The binder covers a mostly helical face of a DUF86 domain-containing protein from Dysgonomonadaceae. Nonpolar side chains run along this surface, bordered by a charged patch and an aromatic loop.

Target sequence: MYERILTIETLEQIETTVENLLKSTVHIEETDELTKSADGMLRLNGICMSFIIIGEEIKRIDRYTKKQFLPNYPSIPWNDIMGMRDRIAHGYFEIDIDVIFDTLKNDIPPLLAVIKQMKKDITISE

Starting binder sequence: NKEYVKELRSVIKQLDKEQDQYTEYFEKRISEEEDSEDTKETLAVMLKLFAQNRQIFEKLLKENE

Co-folded model of the target and the binder:
Amino acid sequence: MYERILTIETLEQIETTVENLLKSTVHIEETDELTKSADGMLRLNGICMSFIIIGEEIKRIDRYTKKQFLPNYPSIPWNDIMGMRDRIAHGYFEIDIDVIFDTLKNDIPPLLAVIKQMKKDITISE
Amino acid sequence: NKEYVKELRSVIKQLDKEQDQYTEYFEKRISEEEDSEDTKETLAVMLKLFAQNRQIFEKLLKENE
Repeated sequence: MYERILTIETLEQIETTVENLLKSTVHIEETDELTKSADGMLRLNGICMSFIIIGEEIKRIDRYTKKQFLPNYPSIPWNDIMGMRDRIAHGYFEIDIDVIFDTLKNDIPPLLAVIKQMKKDITISE
Repeated sequence: NKEYVKELRSVIKQLDKEQDQYTEYFEKRISEEEDSEDTKETLAVMLKLFAQNRQIFEKLLKENE
């Protein structure tokens, strides 16, 4: 039996982080918006920090569930998400903005839907 | 110009606030974990990124003052 309460709390934190990320980035339509102004670059930093936190919280789910929970949701590339720290670790001057933008627009929204389903599945049914 | 310099100062202030918030988050995680070495590495990556962004903004500020 894995750490059910800690897993639920971590899923709720991931959900909140992802919802805030999507809400704050809904108006960003092009990569140039993230690099052409001081405000844009601050937003890029926030996106990178959110990716790192999401990856870290997913690692916690894996730890709490002894790696037995995430495989039930194969539509999400969990290992790629958990590796976001390493992708970003080379620093701001070497960040691939197109990859960051693609992740934000294409990978994050499906993650939110799966997190909501994971919460339903782990919440008590008998 | 004066408006751009004001914007840059505001951005730097917000960056510092965000750095404090994320640092606090990871330090709490480090204190709670039996094996915190991976989380410590993550904090180091985050602080490097913040330092690089701050350096960029500081340079822009100097160039426009």

The binder's two helices lie across target A38, M41, L42, M49 and I53. They also reach the target's charged E56, E57, R60 and R85, and the second helix meets its loop at Y92 and F93. All structures and outcomes here are computed predictions, not laboratory measurements. Each candidate makes swaps in the current lead, the best binder so far.

Q52N+F57Y is predicted to bind worse than the starting design. In the second helix, Y57 adds hydrogen bonds to the backbone of target A38 and L42, while the shorter N52 loses its bond to the backbone of target Y92. That loss may outweigh the gain.

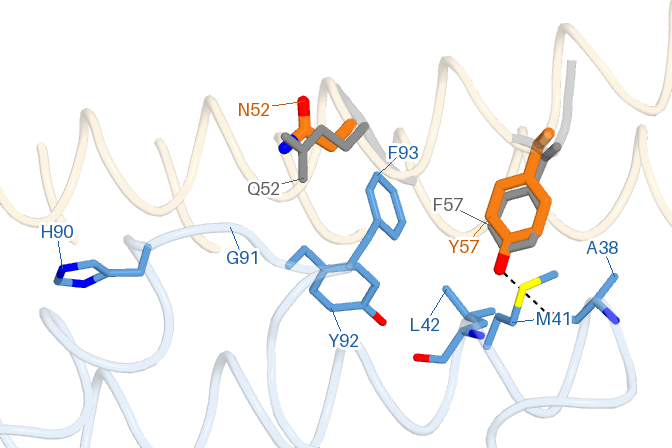
F57Y and Q52N near target A38, L42 and Y92, with old side chains gray, new ones orange and target residues blue. Each close-up shows one of several predicted models, with close polar atoms joined by dashes; the description keeps to bonds found in a majority of the models.

With E18K+R29H+K48A, predicted binding is far weaker, and the binder cannot be placed reliably. In the lead, R29 forms a salt bridge with target E57, and K48 hydrogen-bonds to the backbone of target A89. Removing these anchors may contribute, as may the charge reversal at binder position 18.

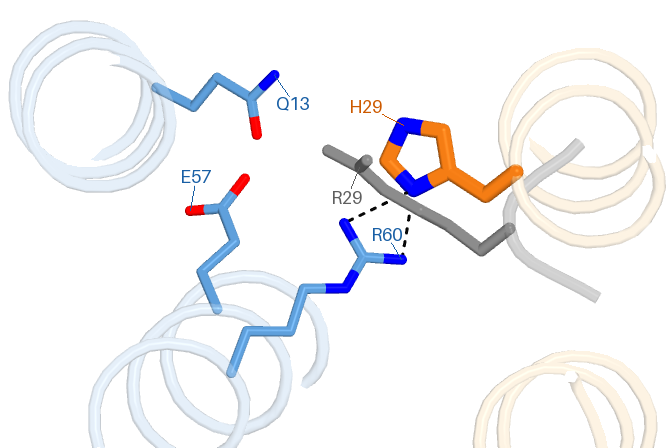
R29H beside target Q13, E57 and R60.

A51G+L60M is expected to be a stronger binder and becomes the current lead. Neither second-helix position had a lasting target contact, and now M60 only grazes target M41. The contacts do little to explain the gain.

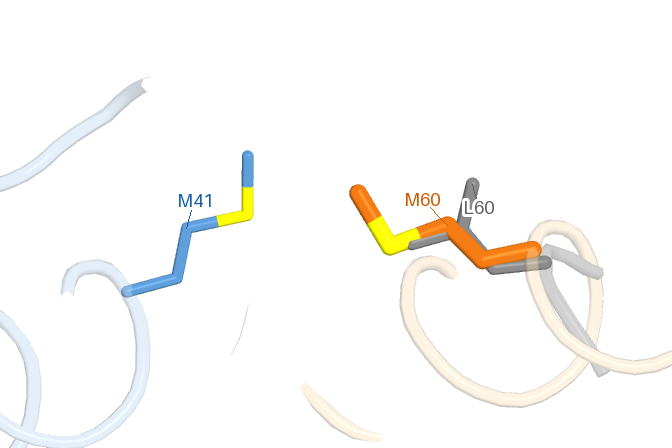
L60M beside target M41.

F26L+T42E+M60A is predicted to bind much worse, with no dependable placement. The lead's T42 hydrogen-bonds to target E56 and R85, so a longer, negative side chain could crowd the site and repel E56. Changing F26, which rests on target I53, may also matter.

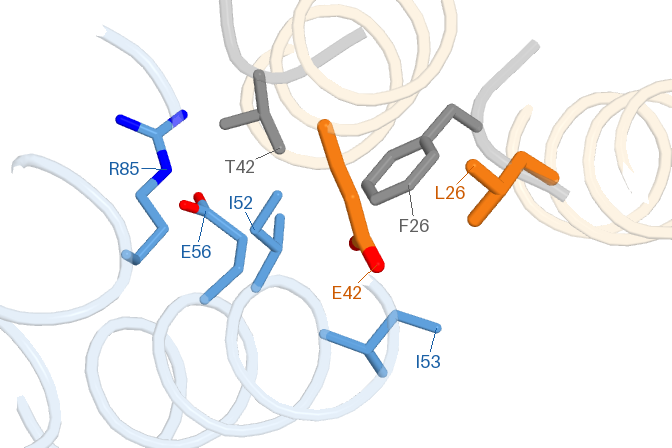
T42E and F26L with target I52, I53, E56 and R85.

For L15I+M46K+F57W, predicted binding is far weaker and the complex's arrangement is uncertain. All the original side chains make nonpolar contacts: L15 with target L42, M46 with target M49, and F57 with target A38, M41 and L42. Burying lysine's charge or fitting a bulky tryptophan could be costly.

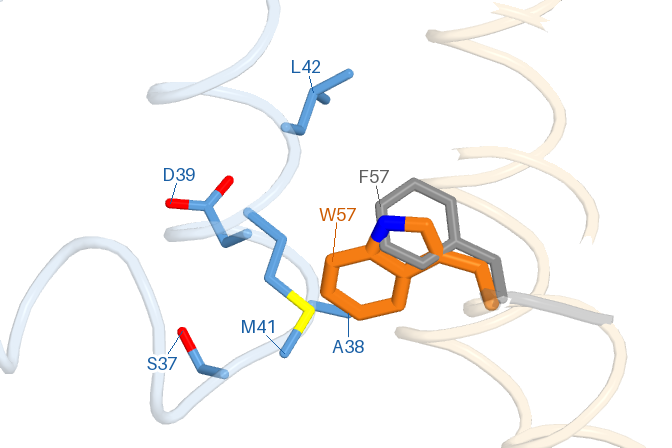
F57W, overlaid on the lead's pose, near target A38, M41 and L42.

Y22D+E33D leaves predicted binding about the same. The small D22 gives up most of tyrosine's contact with target M49 and I53, while D33, in the binder's loop, forms salt bridges with target R60 and R63. Gains and losses may cancel, and the lead stays.

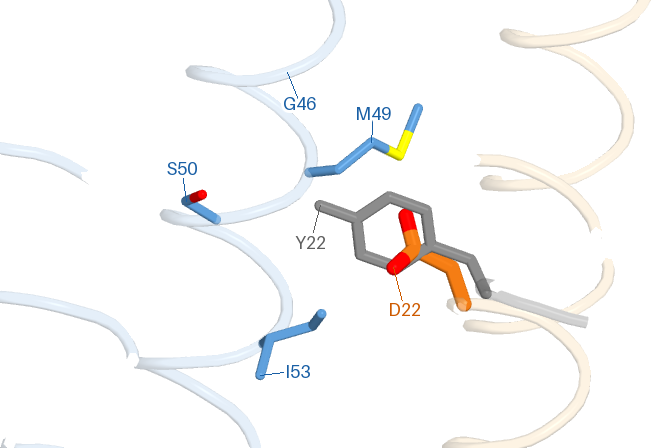
Y22D near target M49 and I53.

N53L is predicted to bind better and is carried forward. In the second helix, asparagine hydrogen-bonds to target N45 and lies against target Y92. Leucine gives up the bond, keeps both neighbors and adds target M41. This lone swap suggests that nonpolar packing is worth more here than the hydrogen bond.

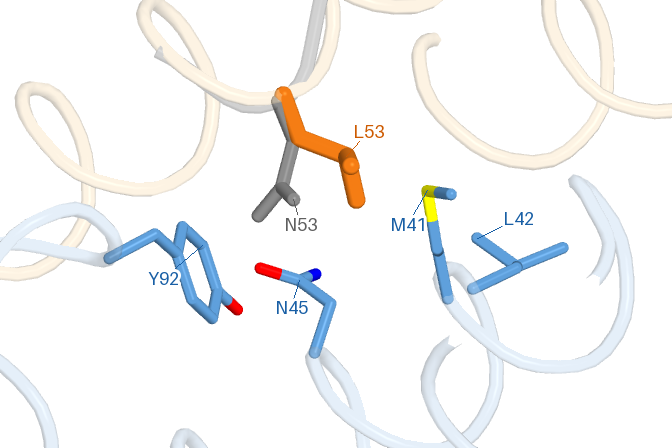
N53L among target M41, L42, N45 and Y92.

E3A+T39Y+Q52E is expected to bind about as well as the current lead and is not kept. Binder Y39 newly reaches target E56, R60 and R63, E52 preserves the bond to the backbone of target Y92, and position 3 stays off the interface. Extra contacts need not improve a design.

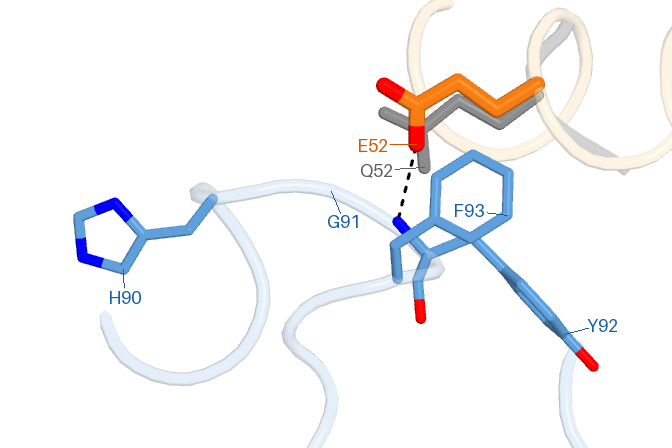
Q52E beside target H90, G91, Y92 and F93.

V11T+L15F+Q52L makes predicted binding much weaker. The first-helix replacements still touch target L42, but leucine's side chain cannot hydrogen-bond to target Y92. Binder K48 and L49 also lose contacts around target I88, A89 and G91, suggesting a loosened hold near the loop.

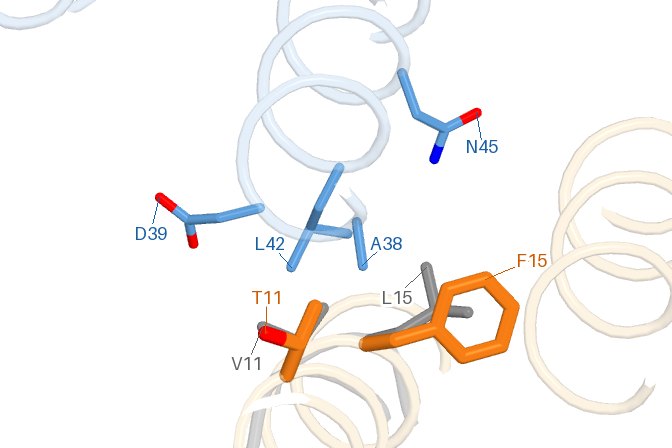
V11T and L15F near target A38 and L42.

V11Y+E18H+M46Y is expected to be a far weaker binder. Y11 trades target L42 for D39, and H18 loses glutamate's faint contacts. Y46 keeps its nonpolar neighbors and adds a hydrogen bond to the backbone of target M49. The larger rings may fit poorly, though no swap is isolated.

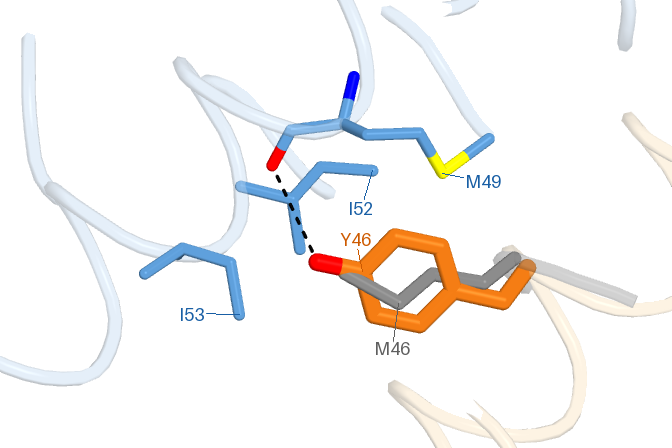
M46Y against target M49, I52 and I53.

Predicted binding is weaker with E18L+D38M+I56L. Binder L18 settles against target L42, but L56 loses target F93, and M38 gives up aspartate's salt bridge and backbone hydrogen bond with target R85. Binder E41 and T42 also stop packing against that arginine, which points to it as an anchor.

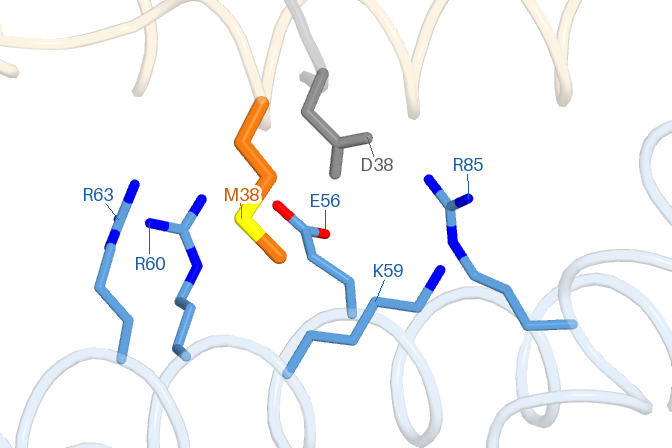
D38M near target E56, R60 and R85.

V11M+L53Y+M60F is predicted to bind far worse. Each larger side chain adds contact, including a hydrogen bond from Y53 to the backbone of target N45. Yet binder E41, F50 and Q52 lose packing against target R85, N45 and F93, respectively, so the bulk may displace the second helix.

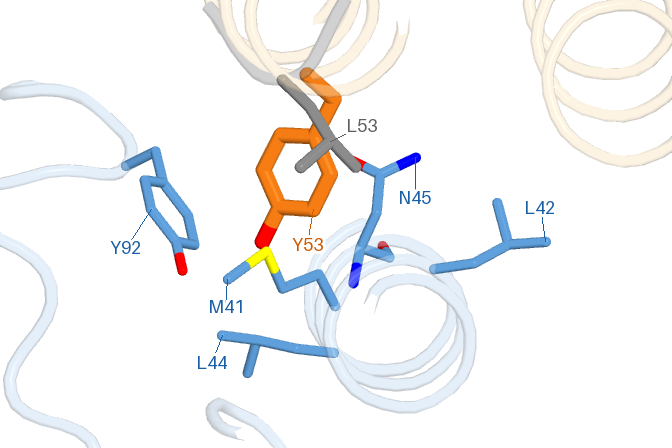
L53Y among target M41, N45 and Y92.

E34D makes no appreciable difference to predicted binding, and the lead stands. This binder loop position keeps its charge and has no lasting target contact in either form.

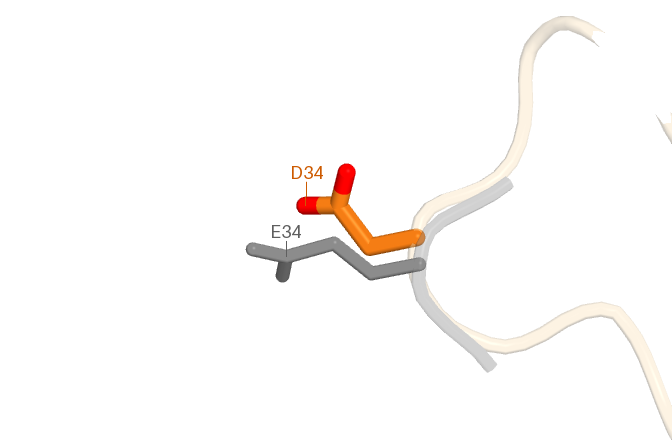
E34D, with no target residue close enough to draw.

With F26M+Q55K+M60Q, predicted binding holds level, and the candidate is set aside. Binder positions 26 and 60 let go of target I53 and A38, respectively, while 55 remains off the interface. Those contacts appear dispensable.

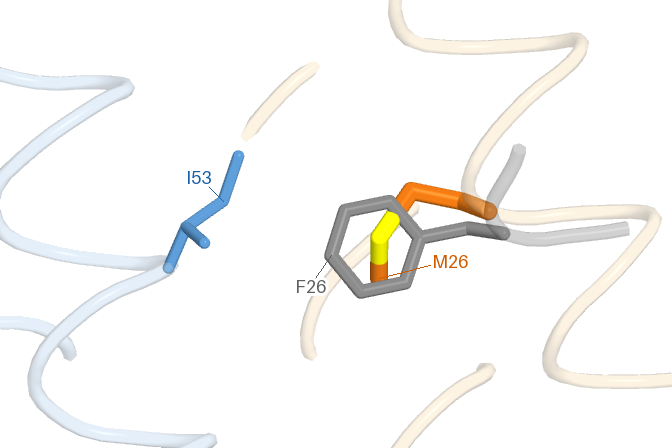
F26M near target I53.

F26M+E33D+V45I gives stronger predicted binding and becomes the current lead. M26 leaves target I53, which binder Y25 now covers, and D33 gains a salt bridge with target R60. I45 meets target R85 and A89 as valine does, perhaps filling the space better. F26M and E33D each appeared in candidates with no net change, which hints at V45I, but the combination may be responsible.

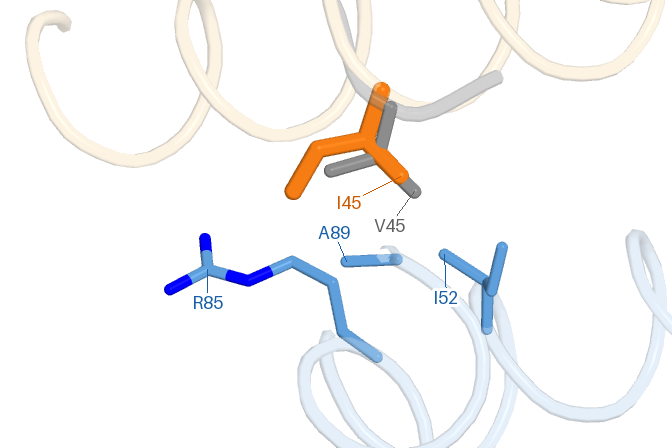
V45I beside target I52, R85 and A89.

R29V+L53E is expected to be a weaker binder. V29 cannot keep the salt bridge with target E57, and E53 loses target M41 while bringing charge into a largely nonpolar site. Either could account for the decline.

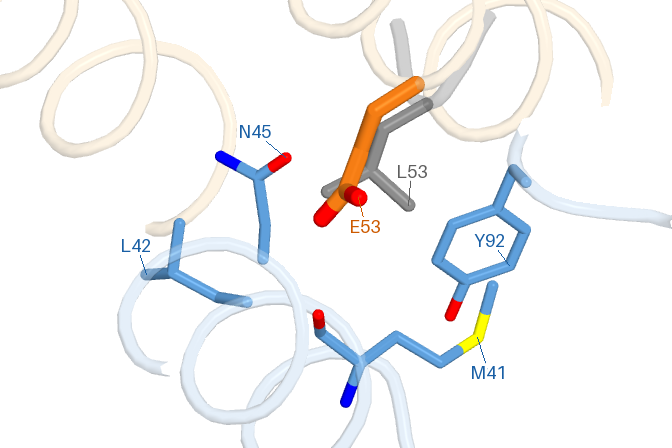
L53E among target M41, L42, N45 and Y92.

Y22D+F57Y is predicted to bind about as well as the lead and is not adopted. D22 again only brushes target M49 and I53, while Y57 again bonds to the backbone of target A38 and L42. Tolerance of Y57 here suggests that Q52N was the liability in the first candidate.

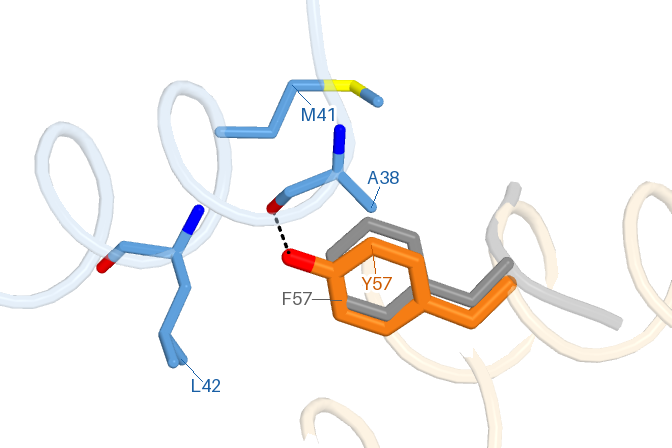
F57Y beside target A38, M41 and L42.

The best design overall carries F26M+E33D+V45I+A51G+N53L+L60M. It is predicted to bind far better than the start, with a confidently modelled interface.

Final binder sequence: NKEYVKELRSVIKQLDKEQDQYTEYMEKRISEDEDSEDTKETLAIMLKLFGQLRQIFEKMLKENE

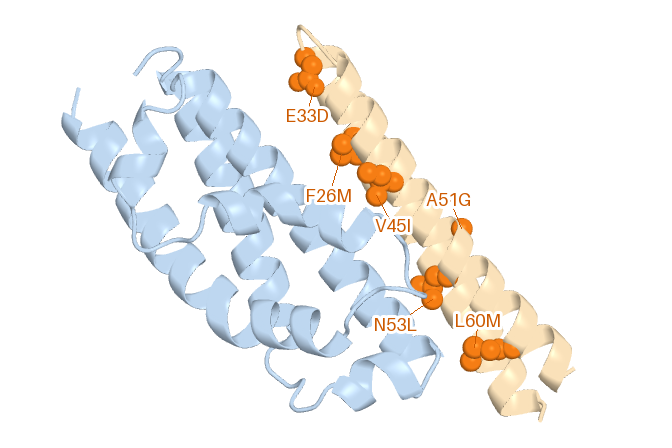
The final complex, with the target pale blue, the binder pale orange and side chains that differ from the start as orange spheres.

Against this target, the predictions favor a nonpolar core of well-fitted side chains. Binder V11, L15 and F57 cover the target's A38, M41 and L42 patch; M46, L49 and F50 surround target M49; and I45 lies against target R85 and A89. Leucine at binder position 53, between target M41, N45 and Y92, is the best-supported single choice.

Around that core, they favor polar anchors: binder R29 paired with target E57, D38 and a small T42 at target R85, and K48 and Q52 reaching the backbone of target A89 and Y92. Binder positions 22, 26 and 34 appear more forgiving. The changes to avoid, all inferred from combined swaps, are charge at binder positions 42, 46 or 53, extra bulk at 11, 46 or 53, and loss of the polar anchors.